What Shapes a Nanobody's Predicted Binding to a Parachlamydiales GST N-Terminal Domain Protein

The target is a GST N-terminal domain-containing protein from a Parachlamydiales bacterium.

Target sequence: MRWLSFFLAALFPFGGTLSLAATGGALNPSIETPVLTLYYAPWCYYSHKVLNYLDRIHKRVPLKDIQNPLYKEELIRLGGKRQIPCLIINQEALYESNEIIAWLSQHQDLLEDRYDTERT

Starting nanobody, numbered sequentially along the chain: QVQLQESGGGLVQAGGSLRLTCALSERTSNILSMGWFRQPPGKEREFVASLFLSDGSTHYTDSVKGRFTISRDNAENTLYLQMNSLKTEDTAVYYCAAADRRYPGSFDPFAYWGQGTQVTVSS

Predicted structure:
């Protein structure tokens, strides 16, 4: 079910950019920019597969290290599994490093650029 | 079973260096990764560094990057932590740990732990 949602996201009409100007500058994300968070642990091999992929394409996403118990509890609530890595996309959980990498590769335009590439 | 034994801890002045050693009791085909954790006084145990046996890649917590180096000697079945430019906040009990290949994506894959070695950094 959740993986089907990502395939349908490629059909997501950007015409949903009917954002009211009042939402700009608020803490709420815009409709055309998903809120992304990658939950990971520094010791996790599969977490590093995702992080290394992001490095290779010169992109980044917000990170939450599950050593923080609040982030661990957040992930369990959002995704229902005690498993990492997990990419949260607007409160929807995507598990499995290969599935996460596939999603990121299809949505590179939604990702922020890395510092080291832009600092030159 | 797999047993881990740390050594090399001690008292050192700030700016100094120590090398921690972790001896494994046997060669292991079931170990995915090895790492160092530390428990500062009055605080929870925290991650320091890891090394993946499959490709030799290493990862560090931010506070030790550039100062600490994790490495291993396959011939002696030994893991090392070289700690340079030590700071008083590096004071902790340091633990060696090994992750079992059976639990690669779990929140807590480390099945084997040493008893710890004290590192004290004086100002």
């Amino acid at each position: 079910m959740r993986w089907l949602s990502f395939f349908l996201a490629a059909l997501f009409p950007f015409g949903g950019t009917l954002s009211l100007a009042a939402t700009g500058g608020a803490l709420n994300p815009s409709i055309e920019t998903p809120v992304l968070t990658l939950y990971y642990a520094p010791w996790c091999y599969y977490s590093h597969k995702v992080l290394n992929y992001l490095d290779r394409i010169h992109k980044r996403v917000p990170l939450k290290d599950i050593q923080n118990p609040l982030y661990k509890e957040e992930l369990i609530r959002l995704g229902g599994k005690r498993q990492i890595p997990c990419l949260i996309i607007n409160q929807e959980a995507l598990y499995e490093s290969n599935e996460i990498i596939a999603w990121l590769s299809q949505h590179q335009d939604l990702l922020e650029d890395r510092y080291d590439t832009e600092r030159t | 079973q797999v047993q881990l034994q740390e050594s090399g801890g001690g008292l050192v002045q700030a700016g100094g260096s120590l090398r921690l050693t972790c001896a494994l009791s046997e060669r292991t085909s079931n170990i995915l990764s090895m790492g160092w954790f530390r428990q500062p006084p009055g605080k929870e145990r925290e991650f320091v560094a890891s090394l993946f046996l499959s490709d030799g890649s290493t990862h560090y917590t931010d506070s030790v990057k550039g100062r600490f180096t994790i490495s291993r000697d396959n011939a002696e079945n030994t893991l090392y932590l070289q700690m340079n430019s030590l700071k008083t906040e590096d004071t902790a009990v340091y633990y060696c740990a090994a992750a079992d290949r059976r639990y690669p994506g779990s929140f807590d894959p480390f099945a084997y732990w040493g008893q710890g070695t004290q590192v004290t950094v004086s100002s």

Every structure and binding outcome here is a computer prediction, and none has been measured.

1. We begin with S33F and H59R in the binder. S33, in CDR1, only grazes target W43, while H59, in CDR2, lies against target H48 and hydrogen-bonds to it. The pair ranks worse, so the starting design remains the incumbent, our best so far. F33 reaches target W43, C44 and Y45, but R59 keeps only its hydrogen bond, and binder F107 loses target I66. The added bulk may shift how the nanobody sits.

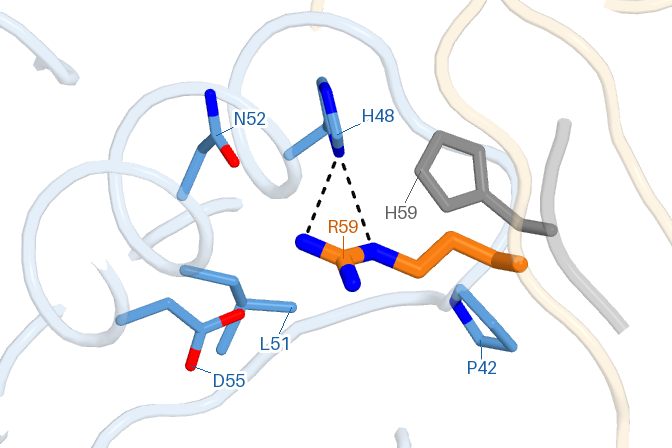
H59R near target P42, H48, L51, N52 and D55, with the old side chain in gray, the new one in orange and target residues in blue. In every panel, a dashed line is a polar contact in that particular model; the text follows the consensus of the predictions, so the two can differ.

2. Next come S33T, R101K and P104A. Binder S33 brushes target W43; in CDR3, R101 has no stable contact and P104 rests on target Y46. Predicted binding is stronger, and all three changes carry forward. The contacts stay the same and offer no explanation, though removing a proline might let the loop settle more comfortably.

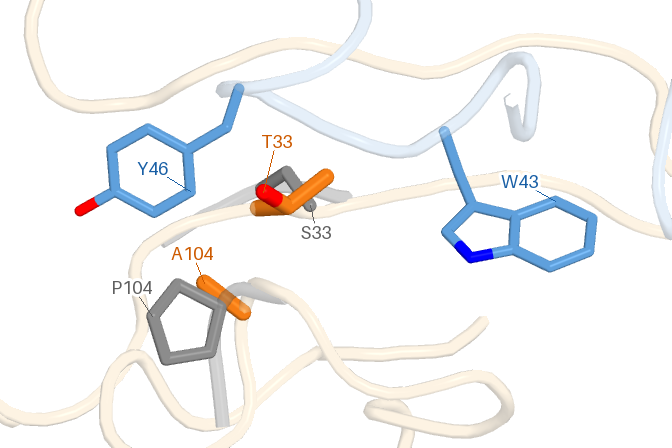
P104A and S33T with target W43 and Y46.

3. This round tries A104P and P109G in CDR3, where A104 touches target Y46 and P109 lies against target W43. The predicted effect is strongly negative, and the incumbent stays. P104 still meets Y46, but G109 has no lasting contact, and binder F47 loses a backbone hydrogen bond to target Q67. Glycine probably gives up both the packing and the stiffness of proline, although the returning P104 may share the blame.

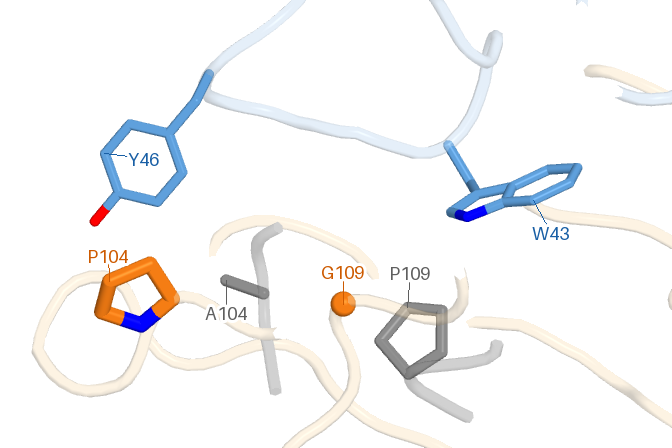
A104P and P109G with target W43 and Y46.

4. Now take S106L and D108N, also in CDR3. S106 skims target R82 and I84, and D108 has no steady partner. This combination is computed to be favorable and becomes the incumbent. Neither new residue gains a contact. Elsewhere, binder T33 now packs against target W43 and hydrogen-bonds to its backbone, and binder S50 bonds to the backbone of target P42. Binder F47 loses its bond to target Q67, and binder H59 its packing on target H48. The benefit seems indirect, perhaps a better seating around W43.

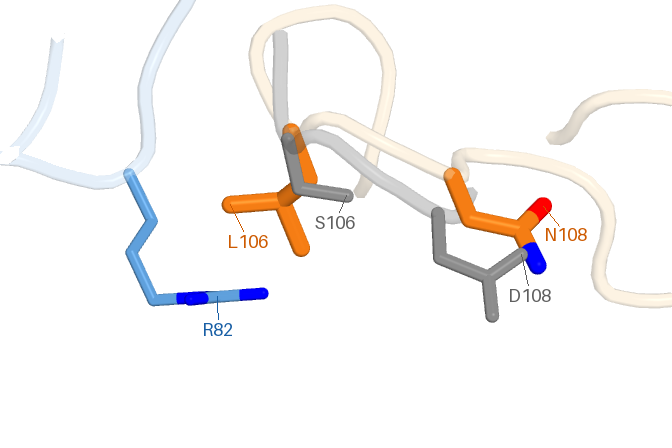
S106L and D108N with target R82.

5. We turn to L32P in CDR1 and S57G in CDR2. L32 leans on target Y45, and S57 hardly reaches target H48. The two are predicted to boost binding, and both are kept. P32 still meets Y45, and G57 remains at the margin of H48. With contacts unchanged, loop shape is a plausible reason, since proline restricts the backbone and glycine permits unusual turns.

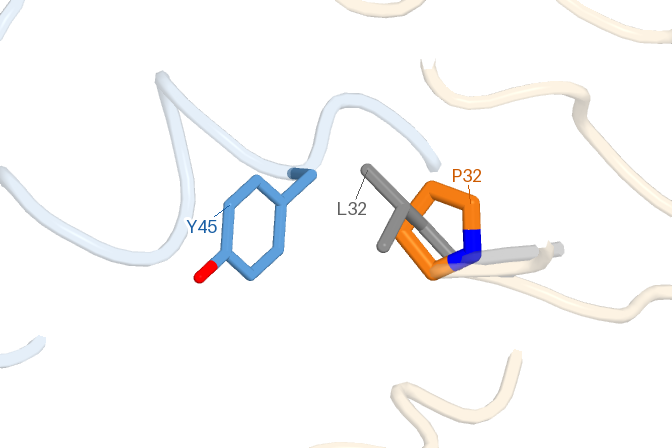
L32P with target Y45.

6. Here the changes are P32F and A104P, at binder residues resting on target Y45 and Y46, respectively. The design ranks far worse and is set aside. Both tyrosine contacts survive, so they do not explain the drop. Proline at 104 is common to this round and round 3, and its removal was part of the gain in round 2. That suggests alanine suits the loop better, though the change is never tested alone.

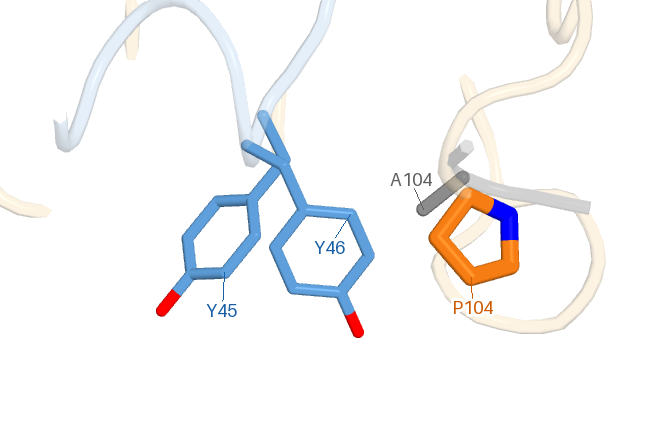
A104P with target Y45 and Y46.

7. This round combines G105F, F107L and F110H in CDR3. G105 shares a backbone hydrogen bond with target I84, and F110 sits against target W43. F107 fills a pocket formed by target I66, K72, L75, I76, R82, Q83 and I84, while making a backbone hydrogen bond to W43. Predicted binding is weaker, so the incumbent holds. F105 keeps its bond and adds target Y46 and Q83, and H110 stays on W43. L107, however, loses I66, L75 and I76. Leucine may be too short to reach this hydrophobic lining.

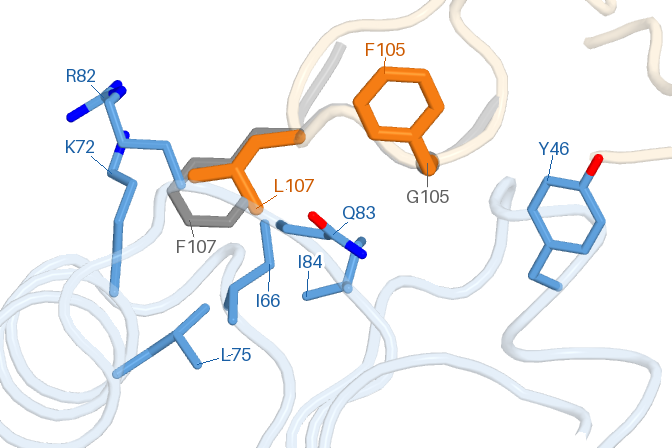
F107L and G105F with target Y46, I66, K72, L75, R82, Q83 and I84.

8. In CDR2, we try S50M and F52I. S50 touches target W43 and hydrogen-bonds to the backbone of target P42, while F52 spreads across target W43, C44, Y45 and H48. The result is computed to be highly unfavorable, and neither change stays. M50 adds H48 but has no hydroxyl for the P42 bond, and I52 retains only Y45. Binder T33 also loses its hold on W43, and binder D55 its hydrogen bond to H48. This patch appears to suit a small polar residue beside a broad ring.

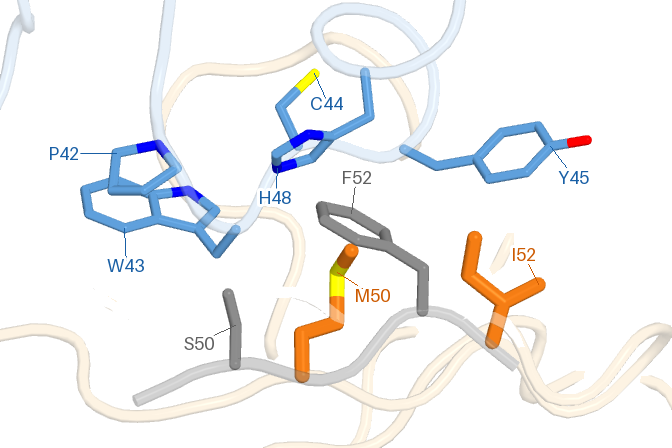
F52I and S50M with target P42, W43, C44, Y45 and H48.

9. The next pair is F52M and F107Y. Binder F52 covers the target patch around Y45, and F107 occupies the pocket. Together they are predicted to diminish binding sharply, leaving the incumbent in place. M52 loses target C44, while binder P32 and D55 lose target Y45 and H48, respectively. Y107 gains hydrogen bonds to target R82 but gives up L75 and Q83. The new bonds apparently cannot offset poorer packing, and a hydroxyl may be awkward in a partly hydrophobic pocket.

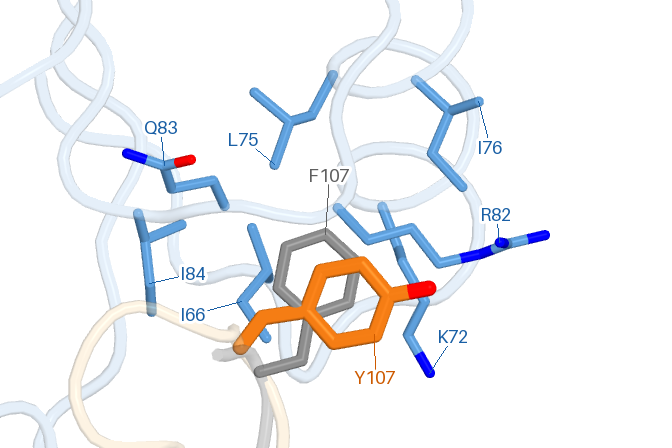
F107Y with target I66, K72, L75, I76, R82, Q83 and I84.

10. Now F107Y comes with D55E and G57K. Binder D55 packs against target H48 and hydrogen-bonds to both H48 and N52; G57 grazes H48, and F107 fills the pocket. Predicted binding is much weaker, and the set is dropped. E55 bonds to target Y45 instead, K57 just brushes N52, and Y107 loses I66, L75 and Q83 while adding a backbone bond to R82. Binder P32 and T33 lose their grip too. Glutamate's extra length may spoil the bonding geometry that aspartate provides.

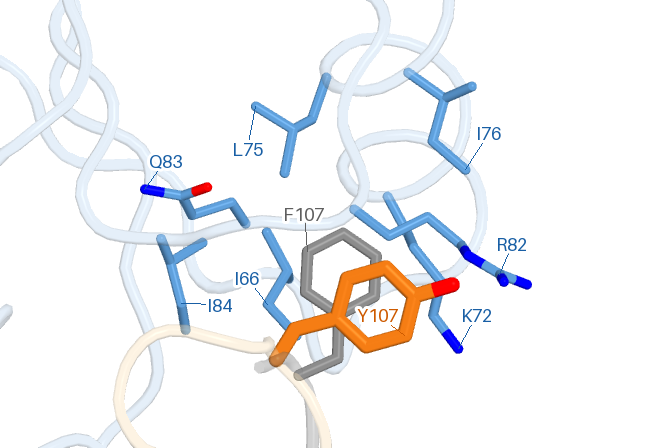
F107Y with target I66, K72, L75, I76, R82, Q83 and I84.

11. Consider H59I with F107W. Binder H59 now rests on target P42, and F107 contacts the pocket from I66 to I84. This version ranks worse and is not kept. Both replacements preserve their predecessors' contacts, so the cause is unclear. Tryptophan might fit too tightly, or histidine's polarity might matter at 59.

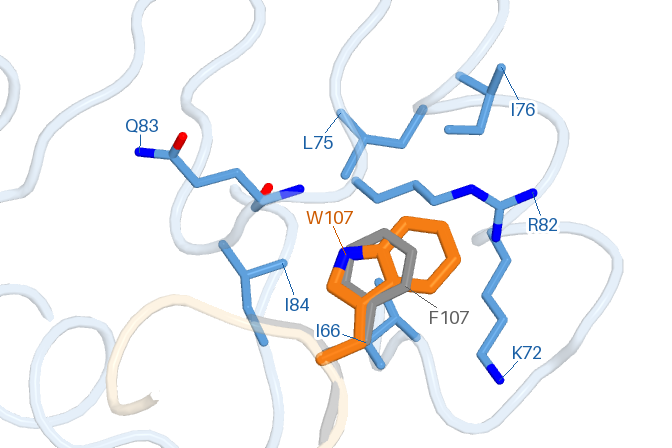
F107W with target I66, K72, L75, I76, R82, Q83 and I84.

12. This round brings S50Y, F52Y and F110I. All three existing residues touch target W43; S50 also bonds to target P42, and F52 extends over C44, Y45 and H48. The predicted effect is severely negative, and the incumbent stands. No reliable bound arrangement emerges, so we cannot read new contacts. Crowding at 50 would be consistent with round 8, but that remains a guess.

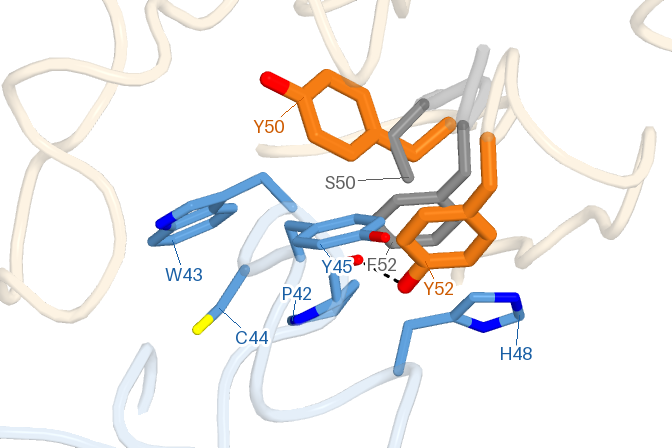
F52Y and S50Y with target P42, W43, C44, Y45 and H48.

13. Back in CDR3, we test G105K and P109T. G105 pairs its backbone with that of target I84, and P109 lies on target W43. The design ranks far worse and is discarded. K105 keeps the backbone bond, touches target Y46 and forms a salt bridge with target E96. T109 trades packing for a hydrogen bond to W43, while binder F107 loses its own bond to that residue. As in round 3, replacing P109 may disturb the loop, here outweighing the new polar contacts.

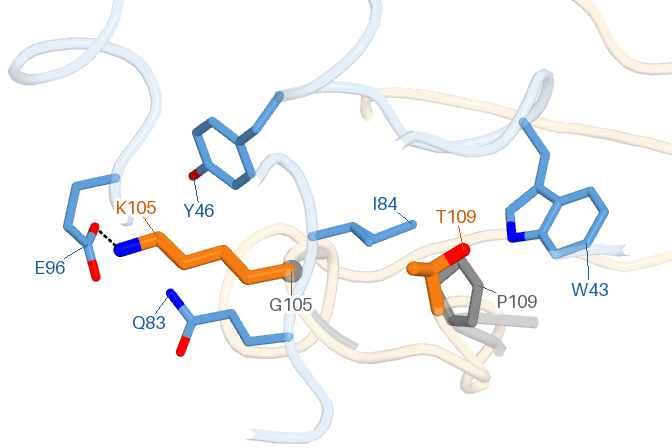
G105K and P109T with target W43, Y46, Q83, I84 and E96.

14. Next are G57A and F107I. Binder G57 sits at the edge of target H48, and F107 spans the pocket. These changes are computed to be unfavorable, so the incumbent remains. A57 is just as peripheral as glycine. I107 gains a backbone bond to target R82 but packs only against K72 and R82. A short, branched side chain probably leaves much of the pocket empty.

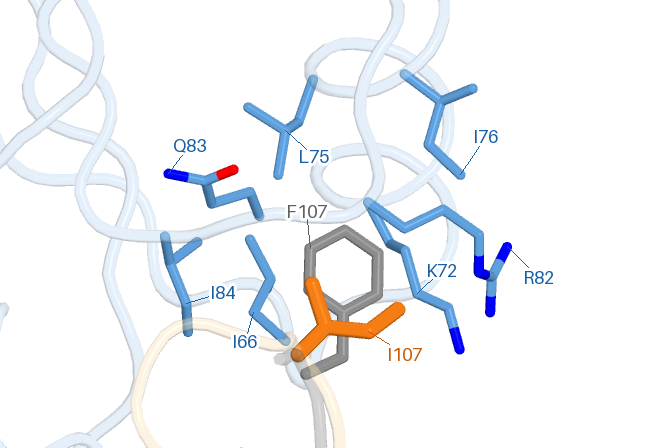
F107I with target I66, K72, L75, I76, R82, Q83 and I84.

15. We pair T33V with F107M. Binder T33 packs against target W43 and hydrogen-bonds to its backbone, while F107 is seated in the pocket. Predicted binding weakens, and both changes are left behind. Valine resembles threonine in shape but lacks the hydroxyl, and it loses the bond and most of the contact. M107 misses target L75, I76 and Q83, suggesting that a flexible chain cannot match the ring.

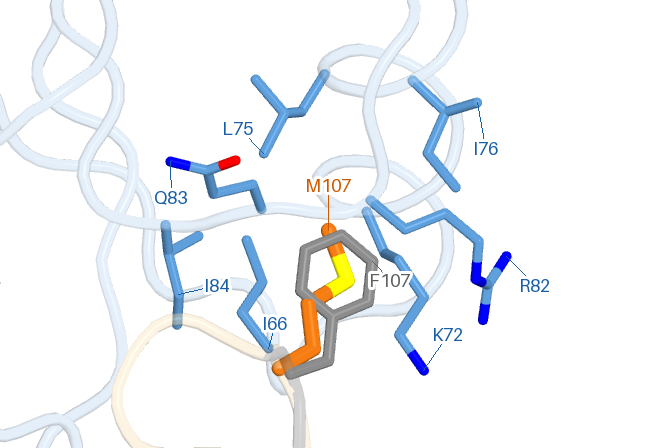
F107M with target I66, K72, L75, I76, R82, Q83 and I84.

16. This round joins F52S, L106Q and F107L. Binder F52 covers target W43, C44, Y45 and H48, L106 skims R82 and I84, and F107 fills the pocket. The trio is predicted to diminish binding greatly and is not adopted. S52 only grazes Y45, and binder P32 and D55 lose Y45 and H48, respectively. Q106 stays marginal, while L107 loses I66, L75, I76 and the bond to W43. Removing both rings probably weakens two anchors at once.

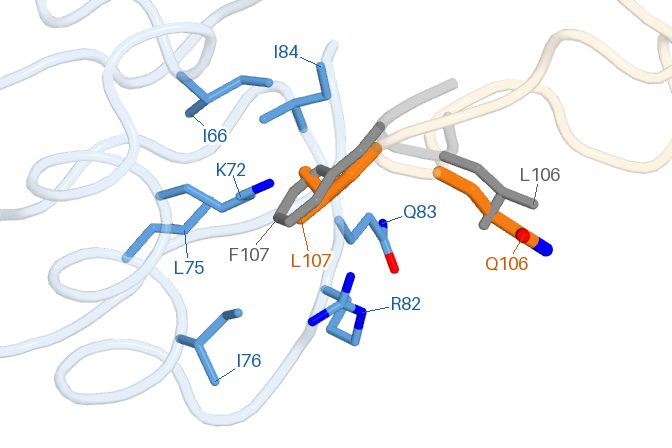
F107L and L106Q with target I66, K72, L75, I76, R82, Q83 and I84.

The best design overall is the incumbent from round 5, carrying L32P, S33T, S57G, R101K, P104A, S106L and D108N. It ranks far better than the start, and its interface is predicted with confidence.

Final sequence: QVQLQESGGGLVQAGGSLRLTCALSERTSNIPTMGWFRQPPGKEREFVASLFLSDGGTHYTDSVKGRFTISRDNAENTLYLQMNSLKTEDTAVYYCAAADKRYAGLFNPFAYWGQGTQVTVSS

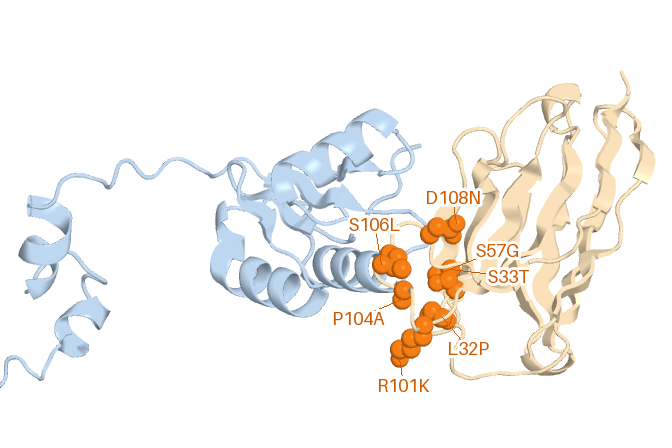
The whole final complex, with the target in pale blue, the binder in pale orange and side chains that differ from the start as orange spheres.

So what does this target want? The predictions favor phenylalanine at binder 107, filling the pocket lined by target I66, L75, I76 and I84, and another at 52, covering target W43, C44, Y45 and H48. Target W43 is the hub, also surrounded by binder T33, F47, S50, P109 and F110. Small hydroxyl side chains at 33 and 50 reach the target backbone, and the short acid D55 bonds to target H48 and N52. Binder P32 and A104 rest on target Y45 and Y46, while G105 pairs with the I84 backbone.

The predicted gains come with changes at the edges of these anchors, possibly through loop shape. The predictions argue against replacing either anchoring phenylalanine, enlarging 50, removing P109, restoring proline at 104, or trading close packing for extra polar bonds. Because every round combines changes, each preference for a single position remains an inference.